A serine in the first turn of a helix, just past a glycine-rich loop, marked the binding site on small ribosomal subunit protein uS9. Around it lay basic side chains, a histidine, a hydrophobic patch bordered by glutamates and, farther off, another loop.

The target sequence was: MSVAKKHKDTSSFYATGRRKSSVARVWLFPDGKDILINNAKMDQYLPRENHRMLVREPLEVTNTVDRFGVKALVKGGGLSGQTGAVQLGISRALVSFDQEFRSILRKNGLLTRDPRKKERKKYGRKKARRSYQYTKR

The starting design, a 70-residue minibinder with two helices, was: DEDEDESEEELEELYEMIRERYRNVREALREAEEKGASEETIETLRRRVRRIRRFERQVLRRLERARRRQ

Modelled complex:
Amino acid sequence: MSVAKKHKDTSSFYATGRRKSSVARVWLFPDGKDILINNAKMDQYLPRENHRMLVREPLEVTNTVDRFGVKALVKGGGLSGQTGAVQLGISRALVSFDQEFRSILRKNGLLTRDPRKKERKKYGRKKARRSYQYTKR
Amino acid sequence: DEDEDESEEELEELYEMIRERYRNVREALREAEEKGASEETIETLRRRVRRIRRFERQVLRRLERARRRQ
Repeated sequence: MSVAKKHKDTSSFYATGRRKSSVARVWLFPDGKDILINNAKMDQYLPRENHRMLVREPLEVTNTVDRFGVKALVKGGGLSGQTGAVQLGISRALVSFDQEFRSILRKNGLLTRDPRKKERKKYGRKKARRSYQYTKR
Repeated sequence: DEDEDESEEELEELYEMIRERYRNVREALREAEEKGASEETIETLRRRVRRIRRFERQVLRRLERARRRQ
């Protein structure tokens, strides 16, 4: 298949991601080029470039920006939480595509998700990016 | 640049996320420098660090304005 004019589910790589109360379901399509969030183009769903940068970062770190289209269905929380959930989902889907991406994504903090509640606001917990030293899963 | 911003909580969350990204990219740059990575690789990482730092400052300014208005 030369161009991703349409997507086929059988060639997608799926994962989920969570951040705070946001949950994202993410599919990567090797022949696609667009990033769709909740059936809207990313530029329309996330008008701030800061959010868009965060979504693209797993693809940039793995040098796969031009190799995948992304579809994400996200719910819960606000746009920032949803952005983080999508970001984690993309990272996990990339690992599903190629396990060797795990190392670089982990080094860049794109695979570490703390199952405990991270801070809901920064006044409460400053170290929410780290879980406990023993459980890094 | 005076959009209806998300709530103060949304801007705080965005700021936290961008700070986390900044720390991680800086660490990647430091590791690349220690391993003697190519100058091209190091310059690419330095550009990413500068871009993320610029976004961090933009978000911080918006957060400070939101706190003064509300």

Every structure and binding outcome described here was a computed prediction, and none was measured in an experiment.

The binder's first helix ran from that serine, target S80, past target L54 to the region of target N108 and G109. Its second helix rested F55 against target E49, N50 and M53, and paired binder R48 and R51 with target E57 and E60. Both chains had an arginine numbered 48. Each step made one replacement in the baseline, the best design up to that point.

The first step was E13L, in the binder's first helix, where the glutamate formed a salt bridge with target R19 and lay against target K20 and S80. Predicted binding was stronger, and the replacement was kept. Leucine gave up the salt bridge but retained the other contacts. An exposed ion pair can be worth little in water, and a nonpolar side chain probably suited the hydrocarbon stem of K20 better.

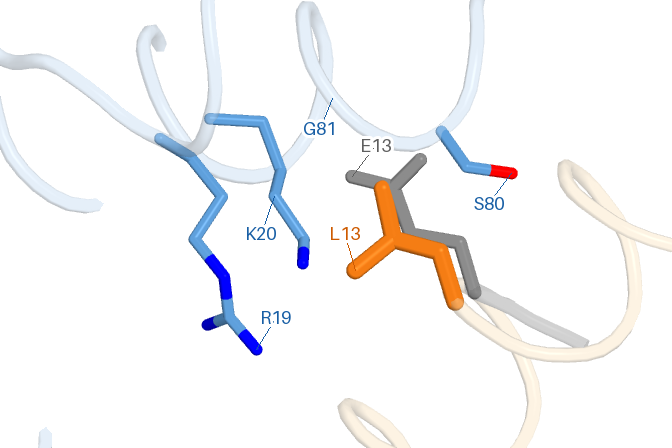
E13L is shown with the old side chain in gray, the new one in orange and target R19, K20, S80 and G81 in blue. The close-ups each come from a single predicted structure, whose polar contacts are dashed; the description keeps to bonds found in a majority of the models.

Farther along that helix, N24L replaced an asparagine resting against target N108 and G109. Predicted affinity was about the same, so the baseline stood. Leucine touched only N108, which suggested that neither the amide nor the contact with G109 contributed much.

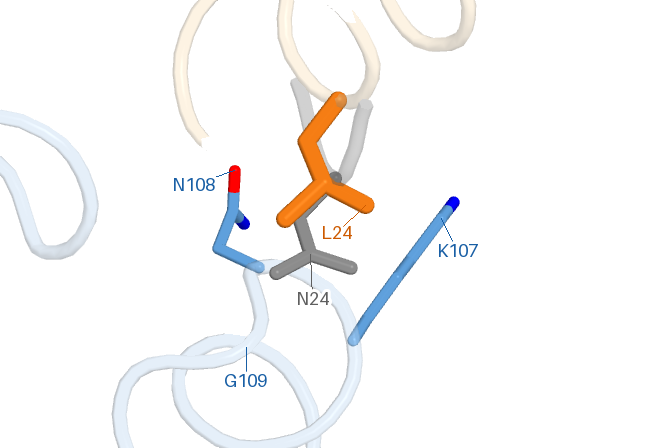
N24L is shown beside target K107, N108 and G109.

I18L exchanged a binder isoleucine, by then in contact with target L54, for its isomer. The variant was predicted to bind better and became the baseline. Leucine met the same L54, while binder R48 lost its salt bridge to target E57. These contacts did not explain the gain, although leucine's greater preference for helices may have helped.

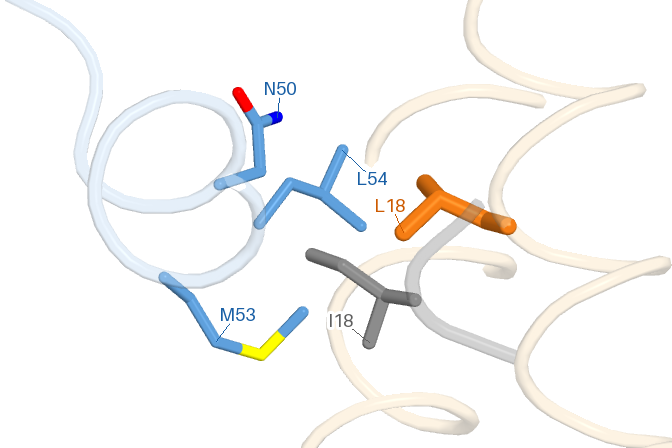
I18L appears with target N50, M53 and L54.

L18R then put a long, charged side chain where that leucine met target L54. The result was a large predicted loss, and the binder could no longer be placed reliably on the target. Burying a guanidinium group against a hydrophobic surface was the likely cost. Leucine stayed.

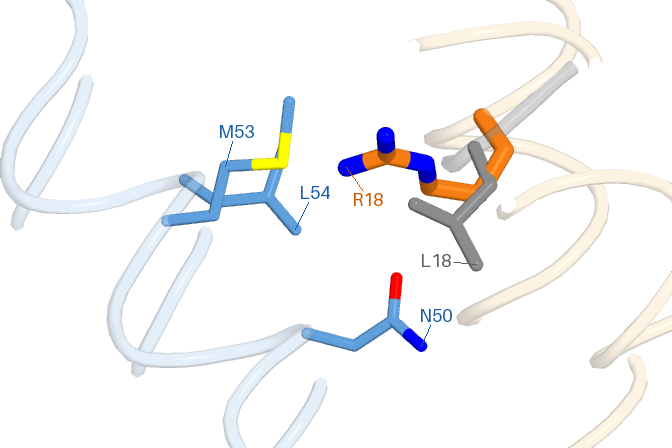
L18R appears with target N50, M53 and L54.

In the binder's N-terminal loop, E6D shortened an acid that paired with target R48. The replacement was expected to leave affinity essentially unchanged and was not adopted. Aspartate made the same salt bridge, presumably because the loop could accommodate a shorter reach. Elsewhere, binder R48 shifted from target E60 to E57.

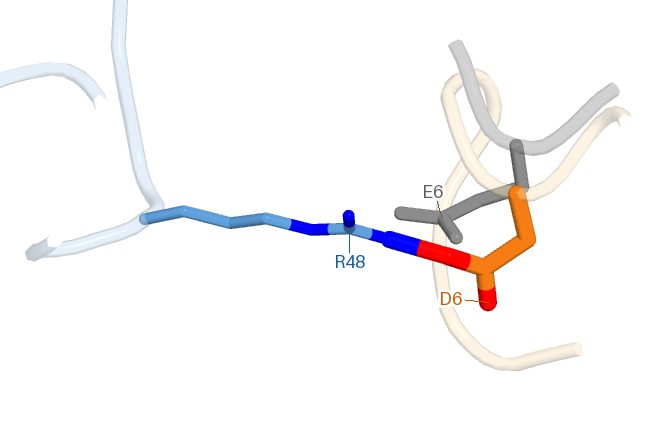
E6D is drawn next to target R48.

R21K altered a first-helix arginine that lay against target L54 and L110, formed a salt bridge with E57 and hydrogen-bonded to the backbone of N108. Predicted binding was far weaker, and arginine was retained. Lysine only grazed L54, and binder M17 and N24 lost contact with target T83 and G109, respectively. Positive charge alone was apparently insufficient: the broad, flat guanidinium group can bridge separate acceptors while covering nonpolar surface, which a lysine amine does poorly.

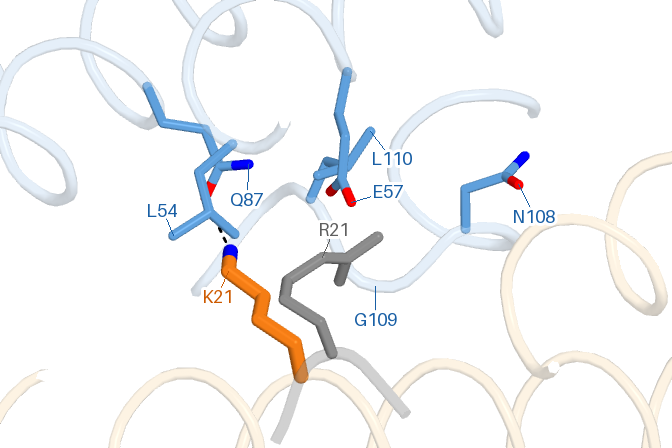
R21K is shown among target L54, E57, N108 and L110.

N24Q lengthened the binder amide beside target N108 and G109 by one carbon. No appreciable gain or loss was predicted, and the baseline kept asparagine. Glutamine touched the same residues, again suggesting a tolerant position. Binder M17 moved from target S80 toward L54, and binder E20 lost a salt bridge with target R19, with no evident net effect.

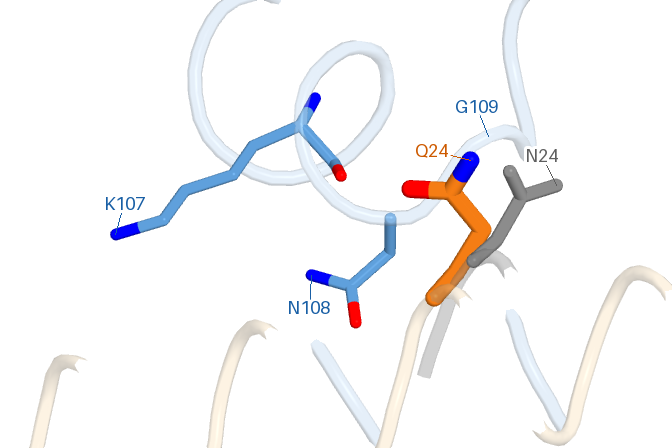
N24Q is shown beside target K107, N108 and G109.

Back in the binder's N-terminal loop, D5L replaced an aspartate that just brushed target L79. The variant was predicted to bind about as well as the baseline and was set aside. Leucine found no lasting partner, probably because the loop did not hold it against the target.

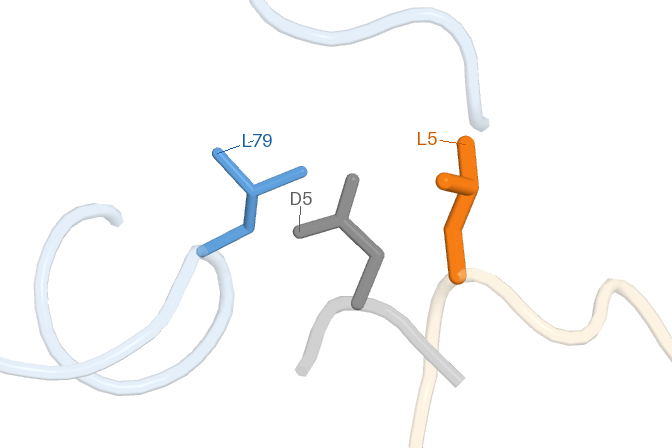
D5L is drawn with target L79.

L14W enlarged a first-helix leucine that leaned on target H51. This was expected to reduce affinity sharply, and it was discarded. No dependable bound arrangement emerged. The indole ring was most likely too large for the space between target H51 and S80.

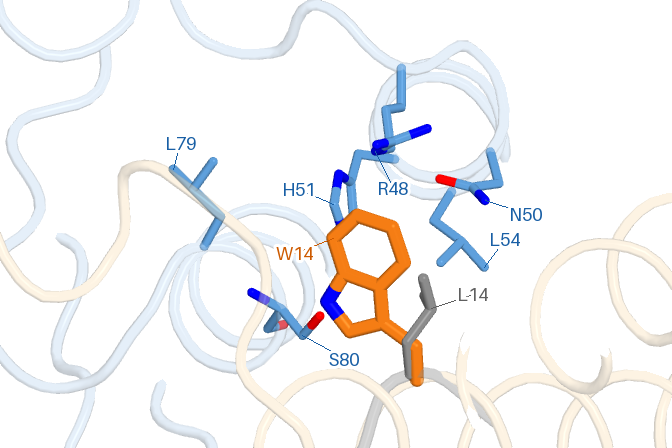
The L14W variant is laid onto the earlier design's pose, near target N50, H51, L54 and S80.

R21H placed an imidazole at the binder position whose arginine linked target E57, N108, L54 and L110. The variant was predicted to bind worse, leaving the baseline in place. Histidine hydrogen-bonded to E57 and touched L110, but lacked the salt bridge, the bond to N108 and the contact with L54. Preserving part of the network may explain why its predicted loss was smaller than lysine's.

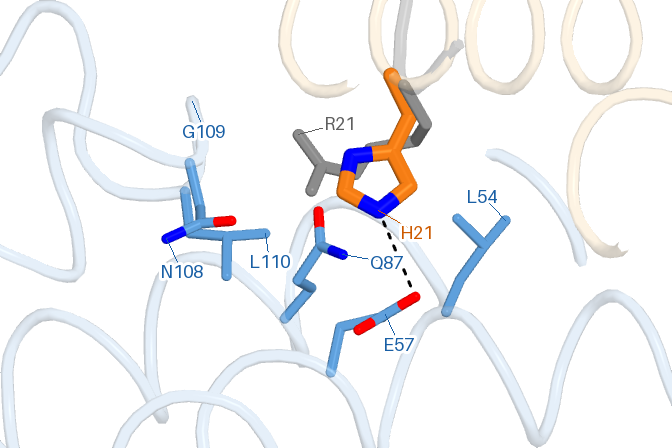
R21H is shown among target L54, E57, N108 and L110.

E10I changed a glutamate early in the binder's first helix that hydrogen-bonded to the backbone of target G78, L79 and S80, and to the serine's side chain. A large loss was predicted, with no trustworthy placement of the binder, and glutamate stayed. Backbone NH groups in the first turn of a helix lack partners within it, and that end carries partial positive charge. The carboxylate probably capped the target helix, which isoleucine could not do.

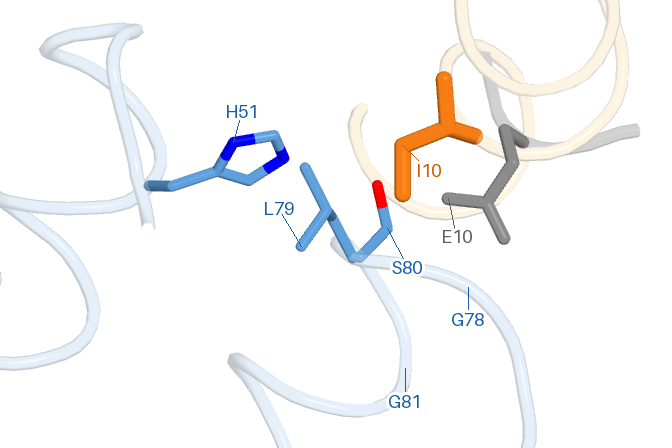
The E10I variant is laid onto the earlier design's pose, near target G78, L79, S80 and G81.

On the binder's second helix, R62S removed an arginine that touched target R48 despite their like charges. Predicted binding hardly moved, and the replacement was not carried forward. Serine made only glancing contact with that arginine, while binder E31 lost a salt bridge with target K107 and binder R48 eased away from target E60. Either the repulsion was mild or its relief was offset by lost contacts.

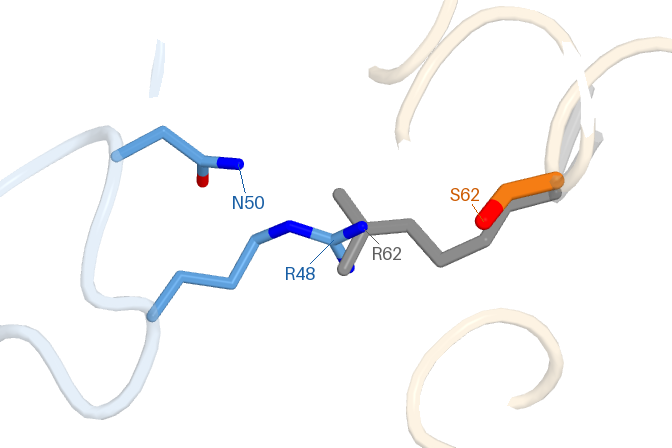
R62S appears with target R48 and N50.

R21Y tried a larger aromatic ring in place of the binder arginine that engaged target L54, E57, N108 and L110. Predicted binding was weaker, so arginine remained. Tyrosine lay against target M53, L54 and E57 without the salt bridge or backbone hydrogen bond. Binder M17 also parted from target T83, and binder R48 from target E60. Covering the hydrophobic patch seemed to compensate only partly for the missing polar bonds.

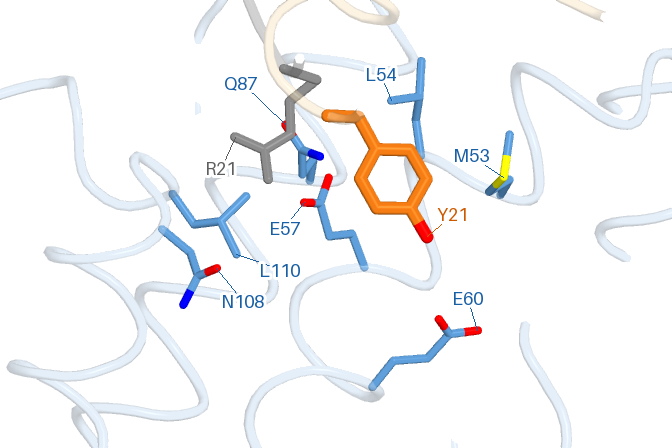
R21Y is shown among target M53, L54, E57, N108 and L110.

E10L put leucine in place of the binder glutamate bonded to target G78, L79 and S80. The variant was predicted to bind much worse and was dropped. As with isoleucine, its position on the target was left uncertain. Because leucine is well suited to helices, the shared result pointed to loss of the carboxylate's hydrogen bonds more than to side-chain branching.

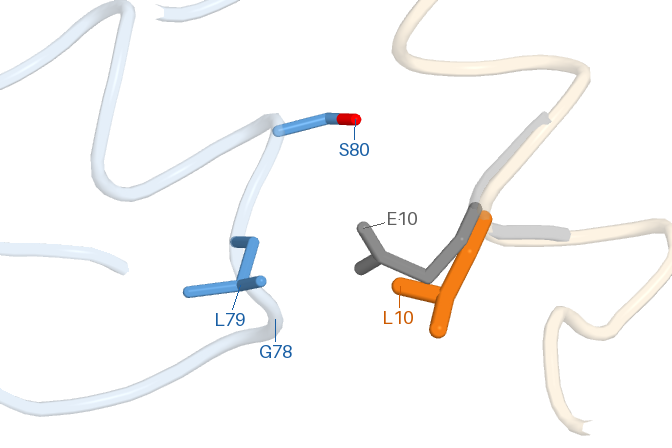
The E10L variant is laid onto the earlier design's pose, near target G78, L79 and S80.

With L13Y, an aromatic ring replaced the binder leucine lying against target K20 and S80. This brought a predicted loss, and leucine was kept. Tyrosine held those contacts and also reached target G81, but binder E20 lost its salt bridge to target R19, binder N24 left target G109, and binder R48 traded a bond with target E60 for one with E57. The bulkier ring may have nudged the helix out of its preferred seat.

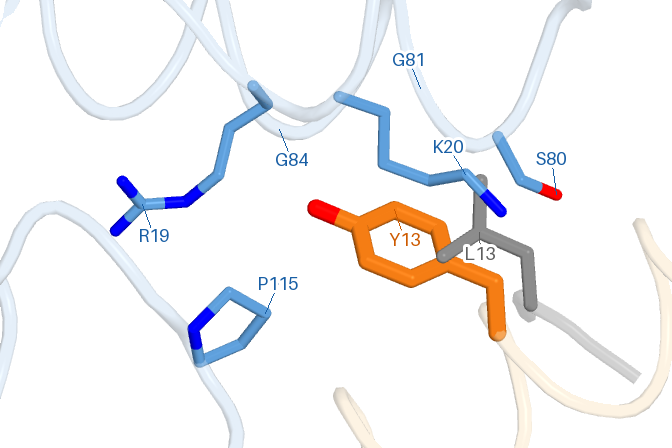
L13Y is drawn with target R19, K20, S80 and G81.

L14T introduced a small polar side chain where the binder leucine touched target H51. It was expected to enhance affinity and entered the baseline. Threonine hydrogen-bonded to both H51 and S80 of the target. Binder M17 gained contact with target R19 and L54 while leaving T83, binder E10 lost its bond to target G78, and binder N24 left target G109. Together with the tryptophan result, this suggested a confined, polar recess better served by a hydroxyl than by hydrophobic bulk.

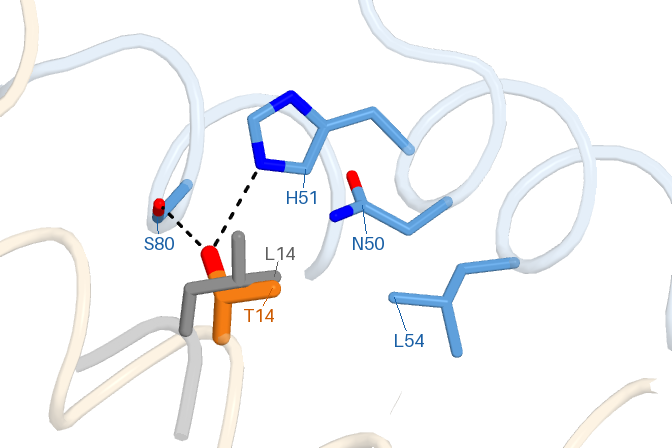
L14T is shown among target N50, H51, L54 and S80.

E20M exchanged a first-helix glutamate, paired with target R19, for a neutral, flexible side chain. Predicted binding was much weaker, and the baseline held. Methionine merely skimmed target G109, binder M17 lost contact with target R19, and binder R21 lost its salt bridge to target E57. Since the pairing with R19 had disappeared in N24Q without a predicted penalty, the wider disturbance, especially at R21, was probably part of the cause.

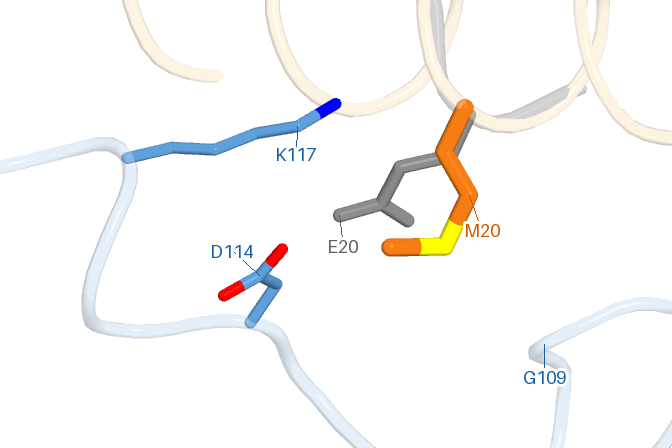
E20M is shown with the old binder laid onto the new pose, near target G109, D114 and K117.

R62W set an indole on the binder's second helix, where arginine sat close to the like charge of target R48. The predicted loss was large, and the replacement was rejected. Tryptophan did lie against the target arginine, often a favorable pairing, so the contacts offered no clear explanation. Given that serine had been tolerated, the ring's bulk was a likelier cause than the missing charge.

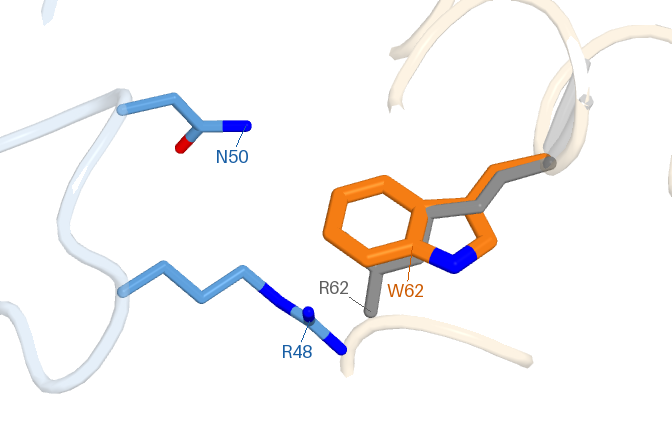
R62W is shown with the old binder laid onto the new pose, near target R48 and N50.

A28V enlarged a first-helix alanine that had no consistent contact with the target. The step gave a predicted gain and was kept. Valine reached target K107 and N108, and its branched side chain probably filled a gap at the edge of the interface that alanine was too short to span.

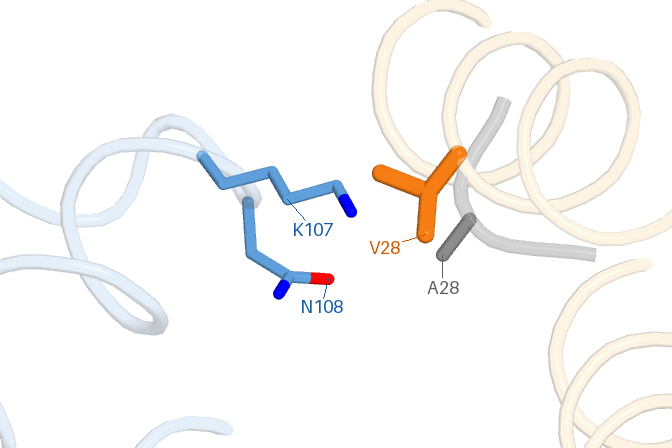
A28V appears beside target K107 and N108.

The best design overall carried E13L+L14T+I18L+A28V. It was predicted to bind far better than the starting design, with a confidently modelled interface.

Its sequence was: DEDEDESEEELELTYEMLRERYRNVREVLREAEEKGASEETIETLRRRVRRIRRFERQVLRRLERARRRQ

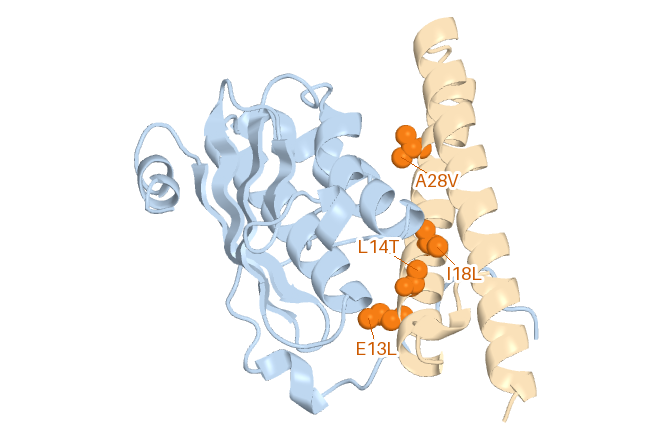
The final complex is shown with the target in pale blue, the binder in pale orange and the side chains that differ from the start as orange spheres.

For this target, the predictions favored a binder helix anchored by specific polar groups. Binder E10 supplied a carboxylate for the exposed backbone at target L79 and S80, and binder R21 joined target E57 to the backbone of N108 while covering L54 and L110. Between them, the preferred residues were a small hydroxyl-bearing threonine at position 14, facing target H51 and S80, and glutamate at position 20, facing target R19. Modest aliphatic side chains completed the fit: leucine at 13 against target K20, leucine at 18 against target L54, and valine at 28 against target K107 and N108. Binder M17, R48, R51, I52 and F55 also lined the interface, but were never varied.

Binder positions 5, 6 and 24 were indifferent to the replacements tried. The predictions argued against hydrophobic substitutes for the acids at 10 and 20, arginine at 18, large aromatic rings at 13, 14 and 62, and every substitute tried for arginine at 21, even one of the same charge.